The target is a thioesterase from Mycobacteriales.

Target sequence: MTYVGEGTTYRVSVPVRWSDMDVFHHINHARMVTLLEEARIPWLLAPGRPTANLGRGAVVVEMTVRYRGQLRHVDGPLAVDMWVEKLRSADWTIGYEVRPNGADITTKPSVTASMQLAAFDLDTQRLRRLTPEERDFLSQYLRA

Starting binder sequence: SDFDAFRATLEVTVTKTPDGGFDVEVHVKFLNPGSPASYPHYEEALKEVKDQLDKLDALLFSN

The two are predicted to dock like this:
Amino acid sequence: MTYVGEGTTYRVSVPVRWSDMDVFHHINHARMVTLLEEARIPWLLAPGRPTANLGRGAVVVEMTVRYRGQLRHVDGPLAVDMWVEKLRSADWTIGYEVRPNGADITTKPSVTASMQLAAFDLDTQRLRRLTPEERDFLSQYLRA
Amino acid sequence: SDFDAFRATLEVTVTKTPDGGFDVEVHVKFLNPGSPASYPHYEEALKEVKDQLDKLDALLFSN
Repeated sequence: MTYVGEGTTYRVSVPVRWSDMDVFHHINHARMVTLLEEARIPWLLAPGRPTANLGRGAVVVEMTVRYRGQLRHVDGPLAVDMWVEKLRSADWTIGYEVRPNGADITTKPSVTASMQLAAFDLDTQRLRRLTPEERDFLSQYLRA
Repeated sequence: SDFDAFRATLEVTVTKTPDGGFDVEVHVKFLNPGSPASYPHYEEALKEVKDQLDKLDALLFSN
């Protein structure tokens, strides 16, 4: 289920493939990082979105991922909640909470993450400032 | 050149939980992530981080 959550949170449903599991029958730590990267696509990169140019024009500066519970294919599609933790002139930080399918947002998340991204201009191959339109959109999801 | 422009550090903390499982915290920092020479190698650095996390799975659960 995908919708713009009240109080500055965006939720997406992220499918899990059988191949995302390791031989120990839970979603691999590396695959979780990839699923988080993919989760922001429907939020930020949808056609017509003011942030659409950040899809190939952003790099990770720093990230922290906390794995607190195992997730498996049967737990998918995963509920991934995202918000903006910090917003600066050329970078922003996405907060993540990951839960099994159907879990209430008050349920303790199985995975949490913080991912600092910087805007990147593919043509000049340099960091760039966010546009006013990009900043305005991201600010809607900023948590105090 | 390319070698000077981009690299990453990886820190992992593992804590055994009372129920016999593991809490894992991963912290990654990419150095010089937007220099003109480093963008072609950003994807390589990200892939290397993911490769190390994949090895972490084997380490934690292979016993």

All structures and binding changes described here are computed predictions, not measurements.

G21D + D57S is predicted to bind better than the starting design and becomes the template. On the binder's helix, Asp57 hydrogen-bonds to target His29 but lies near the like charge of target Asp22. Ser57 hydrogen-bonds to both and touches target Phe24, plausibly turning repulsion into attraction. Binder position 21 makes no steady contact before or after, though neither substitution is tested alone.

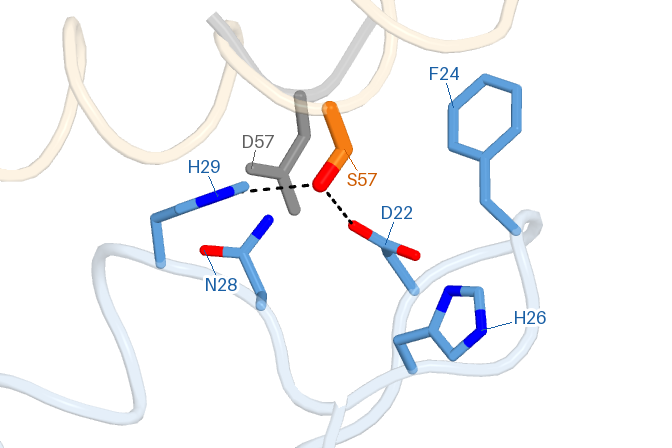
D57S near target Asp22, Phe24 and His29, with the old side chain gray, the new one orange and target residues blue. Only one of the repeated predictions is pictured each time, with dashes for its possible hydrogen bonds; only those that persist from model to model count as bonds in the text.

A37F + L46M is expected to be a stronger binder, and both substitutions are carried forward. In a binder loop, Ala37 has no steady partner, whereas Phe37 reaches target Val59, Phe120 and Leu127. On the helix, Leu46 only grazes target Glu37, while Met46 rests against target Val60. Both probably help by covering nonpolar surface.

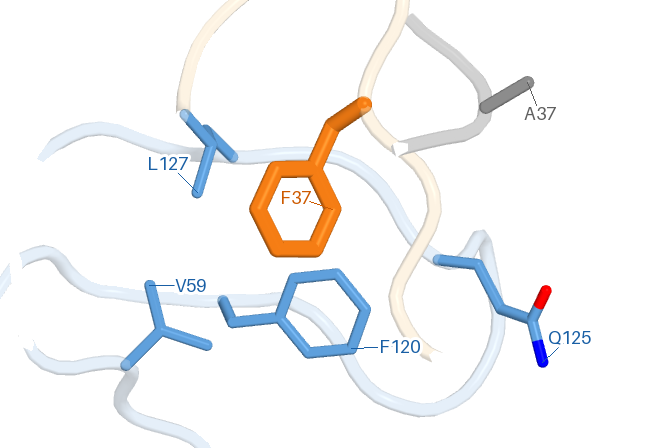
A37F beside target Val59, Phe120 and Leu127, with the old binder laid onto the new pose.

The calculation strongly disfavors L53N + S62I, so the template stands. Binder Leu53 lies against target His29 and Ala30; the polar Asn53 leaves them and hydrogen-bonds to target Tyr67. Binder position 62 also loses its contact with target Phe24. The new hydrogen bond may be poor compensation for the lost packing.

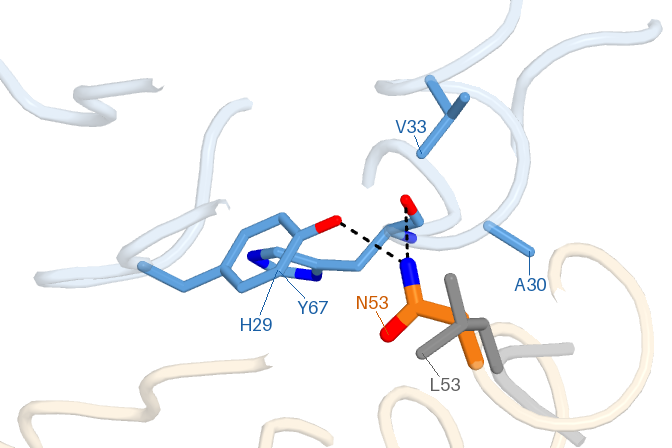
L53N among target His29, Ala30, Val33 and Tyr67.

V28L + F37L is predicted to bind much worse. On the binder's second strand, Leu28 retains the backbone pairing and side-chain contact that Val28 has with target Met63. Binder Leu37, however, only brushes target Val59, Phe120 and Gln125, suggesting that it is too small to replace the phenyl ring.

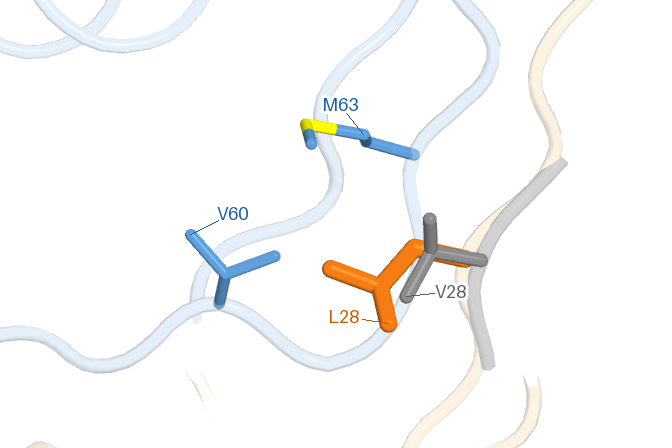
V28L next to target Val60 and Met63.

A much weaker binder is expected from V26S + K50R. Binder Ser26 keeps the backbone pairing with target Val65 but loses valine's contact with target Tyr67. On the helix, Arg50 preserves the hydrogen bond to target Thr34 and salt bridge to target Glu37, but not lysine's packing against target Ala30 and Val33. Both substitutions give up nonpolar contact, a likely cost.

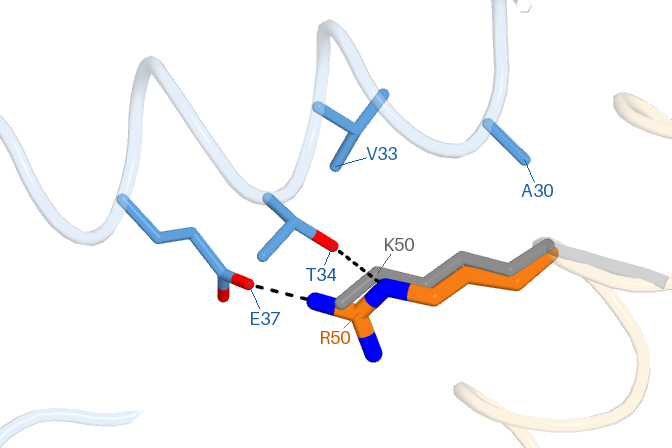
K50R facing target Ala30, Val33, Thr34 and Glu37.

K50A + L53I is heavily disfavored by the calculation. The model cannot place this binder reliably, so its contacts are unknown. Alanine lacks the reach and charge of binder Lys50, and isoleucine changes the shape that Leu53 presents to target His29 and Ala30. Either could be responsible.

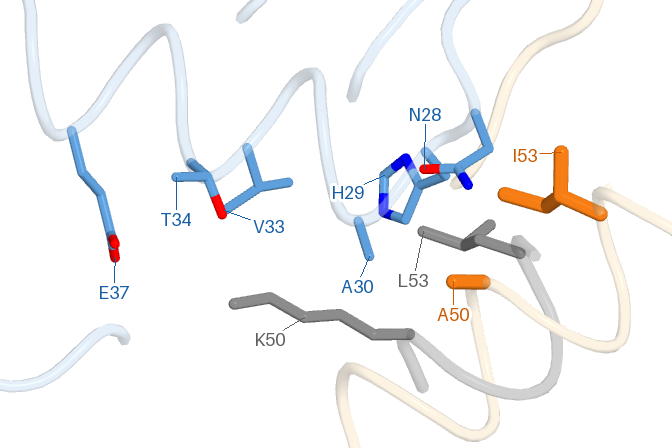
K50A + L53I with target His29, Ala30, Val33, Thr34 and Glu37.

V26L + A58Y is predicted to bind worse. Binder Leu26 keeps valine's contacts and adds side-chain contact with target Val65, while binder Tyr58 touches target Phe24 as alanine does. Nearby, the binder's helix loses its Ser57 hydrogen bond to target Asp22 and its Leu56 contact with target His29. The added bulk may nudge the helix aside.

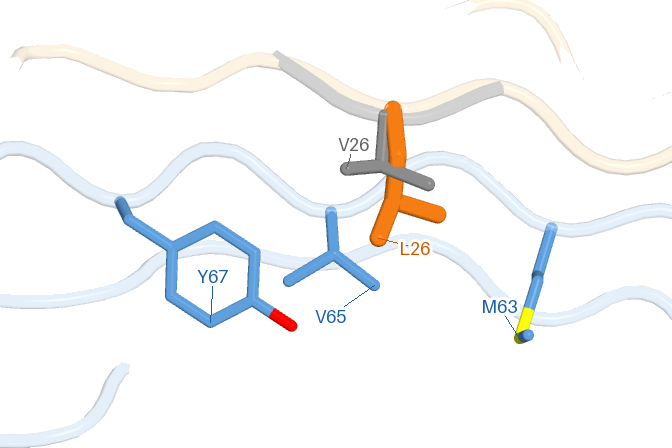
V26L beside target Met63, Val65 and Tyr67.

With K50Y + F61Y, predicted binding is essentially unchanged, and the template is kept. Binder Tyr50 lies against target Val33 and Thr34 and replaces lysine's salt bridge to target Glu37 with a hydrogen bond. Binder Tyr61 stays on target Phe24, and its added hydroxyl bonds to target Gln70. Both may be tolerated, or a gain may offset a loss.

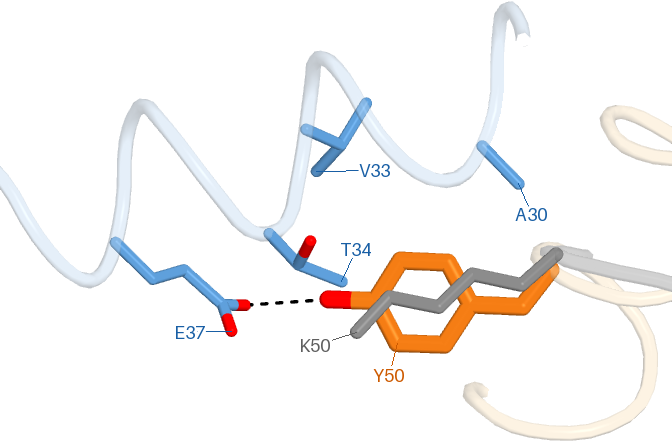
K50Y facing target Ala30, Val33, Thr34 and Glu37.

V24F + Y42L is expected to be a far weaker binder. Phe24 on the binder's strand retains valine's bonds to target Tyr67 and Arg68 and also reaches target His29. On the helix, Leu42 still touches target Val59 but loses tyrosine's packing and hydrogen bond with target Val60. That loss, or crowding by the new ring, could explain the result.

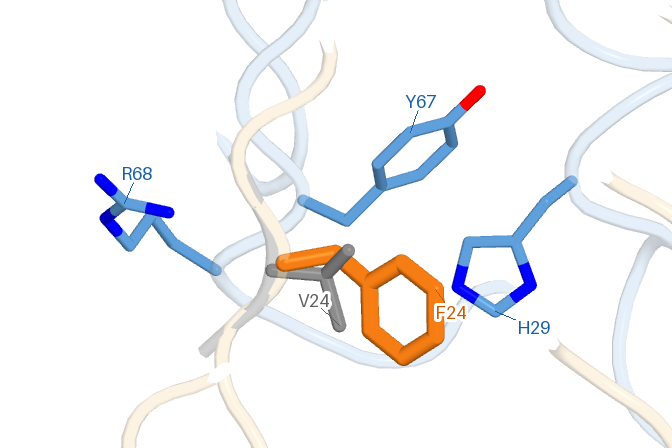
V24F near target His29, Tyr67 and Arg68.

The calculation favors E25D + F61Y, which becomes the template. Binder Glu25 touches target Thr64 and forms salt bridges with target Arg66 and Arg68. The shorter Asp25 engages only Arg68, which now also forms a salt bridge with binder Asp23. Binder Tyr61 again adds a hydrogen bond to target Gln70. Acids converging on Arg68, the new hydroxyl, or both may supply the gain.

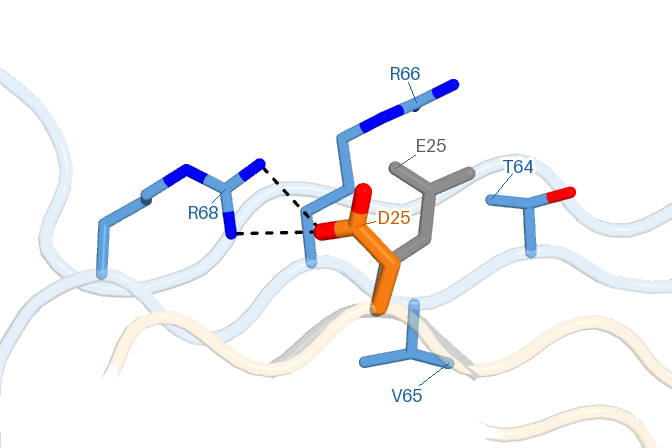
E25D alongside target Thr64, Arg66 and Arg68.

D21N + K29D is predicted to bind worse. Binder Asn21 turns a glancing contact with target Gln70 into a hydrogen bond. Farther along the strand, Lys29 lies against target Glu62, whereas Asp29 hardly reaches it. Putting a negative charge near that glutamate is probably unfavorable.

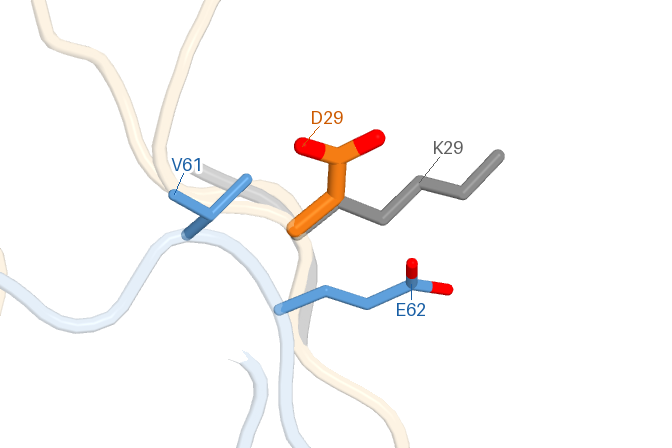
K29D near target Val61 and Glu62.

Weaker binding is expected for F22H + Y42F. Either ring at binder position 22 only skims target Tyr67. Binder Phe42 still covers target Val59 and Val60 but has no hydroxyl to bond to the Val60 backbone. Both replacements of Tyr42 lose this bond, which suggests it matters, although each comes with another substitution.

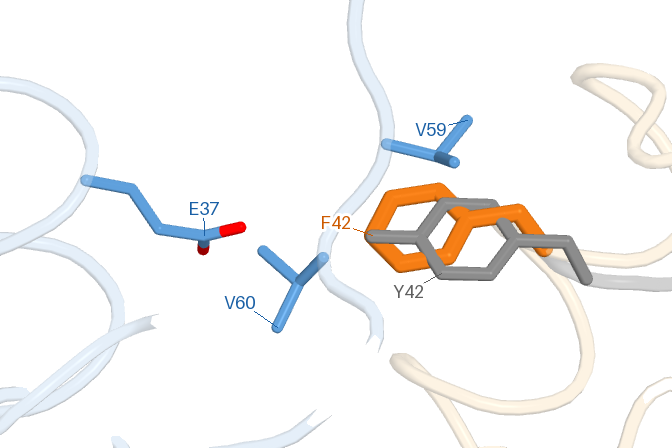
Y42F with target Glu37, Val59 and Val60.

H41S + D54S is predicted to bind far worse. No reliable placement of the binder emerges. In the template's helix, His41 has no steady target contact and Asp54 hydrogen-bonds to target Asn28. This design alone cannot show which substitution causes the drop.

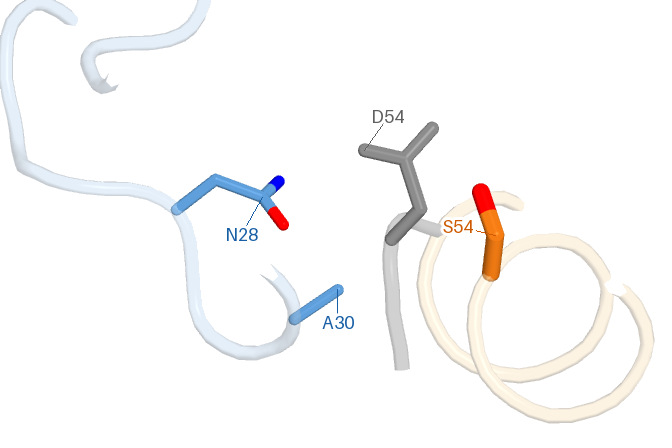
D54S near target Asn28 and Ala30, with the variant laid onto the template's pose.

V26I + L53N is strongly disfavored by the calculation. Binder Ile26 stays paired with target Val65 but trades contact with target Tyr67 for His29. Binder Asn53 hydrogen-bonds to His29 and leaves target Ala30, while binder Asp54 loses its bonds to target Asn28. Once more, a new hydrogen bond does not appear to make up for removing Leu53.

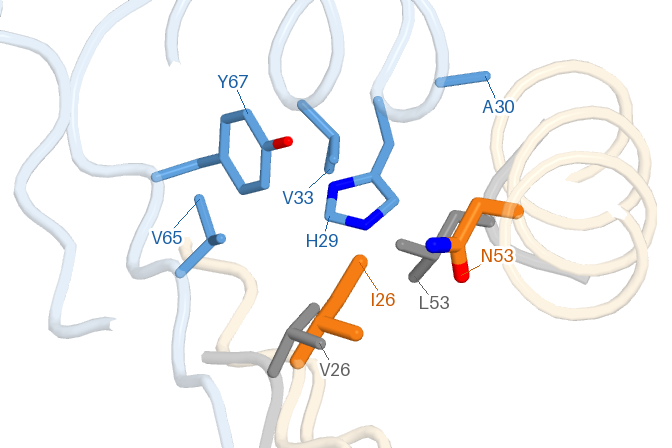
V26I + L53N among target His29, Ala30, Val65 and Tyr67.

S35E + Y39L is predicted to bind about as well as the template, which stays. Binder loop position 35 has no steady contact as either residue. At the start of the helix, Leu39 keeps tyrosine's contact with target Phe120 but not with Val59, a loss that seems tolerable.

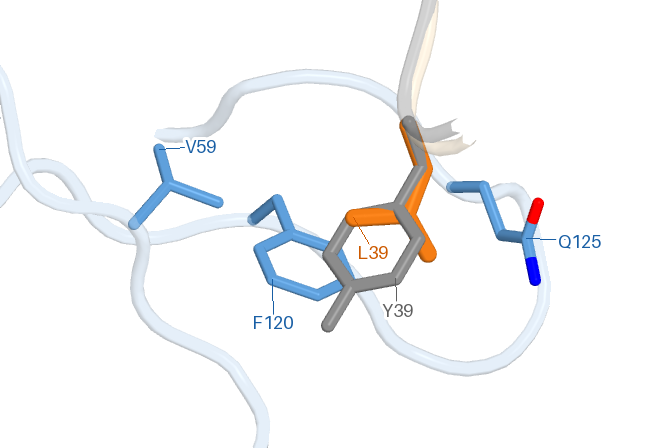
Y39L beside target Val59, Phe120 and Gln125.

The calculation is indifferent to D54S + S62G, and neither is retained. Binder Ser54 keeps a backbone hydrogen bond with target Asn28 while losing aspartate's side-chain bond, and binder position 62 grazes target Phe24 either way. Since D54S is tolerated here, the earlier drop more likely reflects H41S or that particular pairing. His41 might support the binder's own fold, but its contacts offer no explanation.

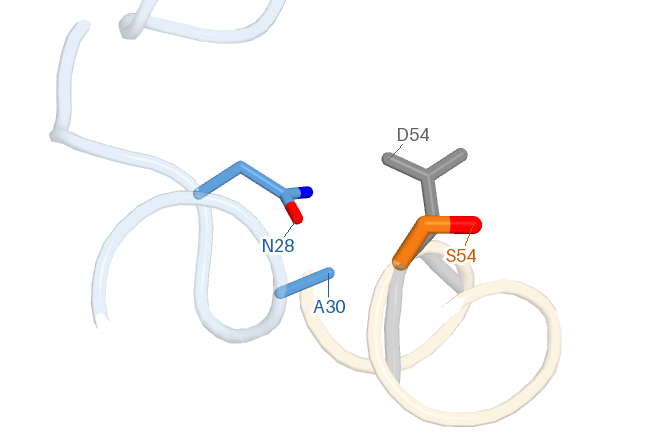
D54S next to target Asn28 and Ala30.

S35E + A58R leaves expected binding about level and is not carried forward. Binder Glu35 again finds no partner, and binder Arg58 loses alanine's contact with target Phe24. The binder's Leu56 contact with target His29 and Asp54 backbone bond with target Asn28 also disappear. Their loss in several disfavored designs is therefore unlikely to explain those outcomes by itself.

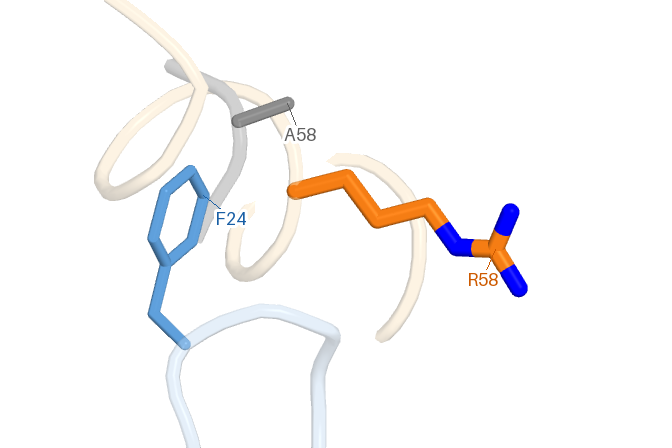
A58R near target Phe24.

F22Y + S35E is expected to be neither a stronger nor a weaker binder, so the template remains. Binder Tyr22 makes the same marginal contact with target Tyr67 as phenylalanine, and binder Glu35 makes no steady one. The interface is practically unaltered, which fits the outcome.

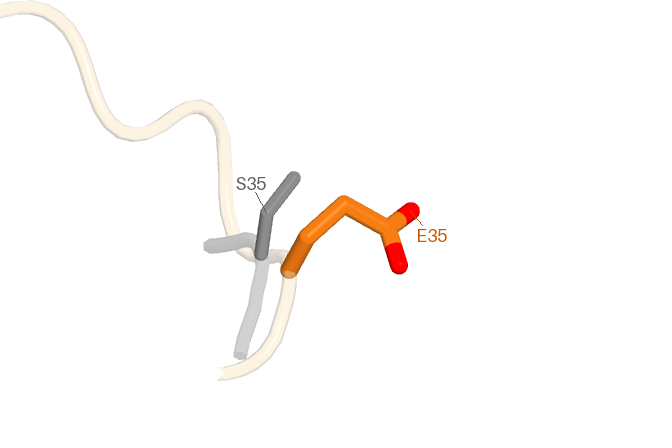
S35E, with no target residue close enough to be drawn.

D25Y + Y61L is predicted to bind worse. Binder Tyr25 lies against target Thr64 and Arg66 but gives up the salt bridge to target Arg68, which also loses contacts with binder Asp23 and Val24. Binder Leu61 touches target Asp22 and Phe24 but cannot hydrogen-bond to target Gln70. Nonpolar contact seems a poor exchange for these polar links.

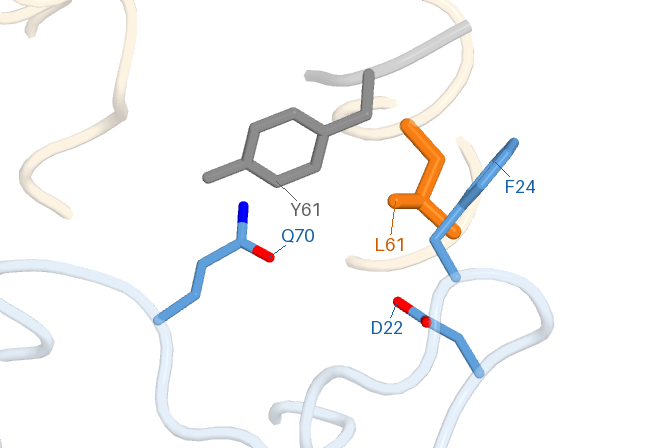
Y61L among target Asp22, Phe24 and Gln70.

The best design overall is the template carrying G21D + E25D + A37F + L46M + D57S + F61Y. It has a confidently modelled interface and is predicted to bind far better than the starting design.

Final binder sequence: SDFDAFRATLEVTVTKTPDGDFDVDVHVKFLNPGSPFSYPHYEEAMKEVKDQLDKLSALLYSN

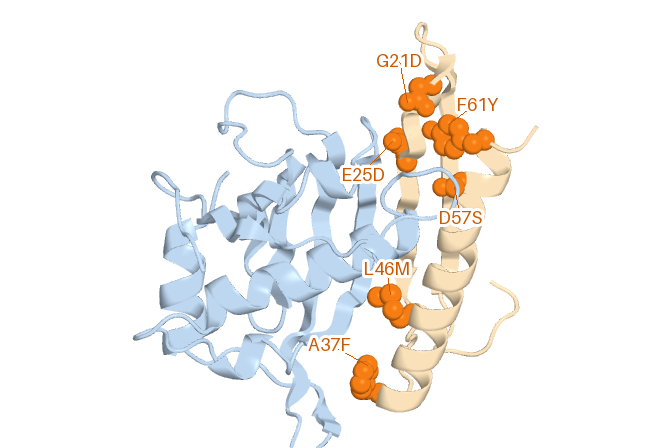
The final complex, with the target pale blue, the binder pale orange and side chains that differ from the start as orange spheres.

The predictions favor a binder that pairs its strand with the target's and lays a helix alongside, though paired substitutions make preferences at single positions tentative. Binder Val24, Val26, Val28 and Phe30 supply backbone hydrogen bonds to target Tyr67, Val65, Met63 and Val61, and every design that replaces one of these valines is disfavored. The strand's charges are best kept complementary, with binder Asp23 and Asp25 at target Arg68 and binder Lys29 beside target Glu62.

The target's nonpolar patch of Val59, Val60, Phe120 and Leu127 suits a large aromatic ring at binder position 37, methionine at 46, and tyrosine at 42, whose hydroxyl reaches the target backbone. Binder position 50 appears to need a side chain that both covers target Val33 and bonds to target Glu37, as lysine and tyrosine do. Binder position 53 favors leucine against target His29 and Ala30. Near the end of the binder's helix, the calculation favors small, neutral Ser57 by target Asp22 and Tyr61 bridging target Phe24 and Gln70.

Binder positions 35, 39 and 54 show some tolerance for change. The predictions argue against placing acids beside target Asp22 or Glu62, enlarging the strand's valines, shrinking binder Phe37 or Lys50, making Leu53 polar, or removing the hydroxyl of Tyr42.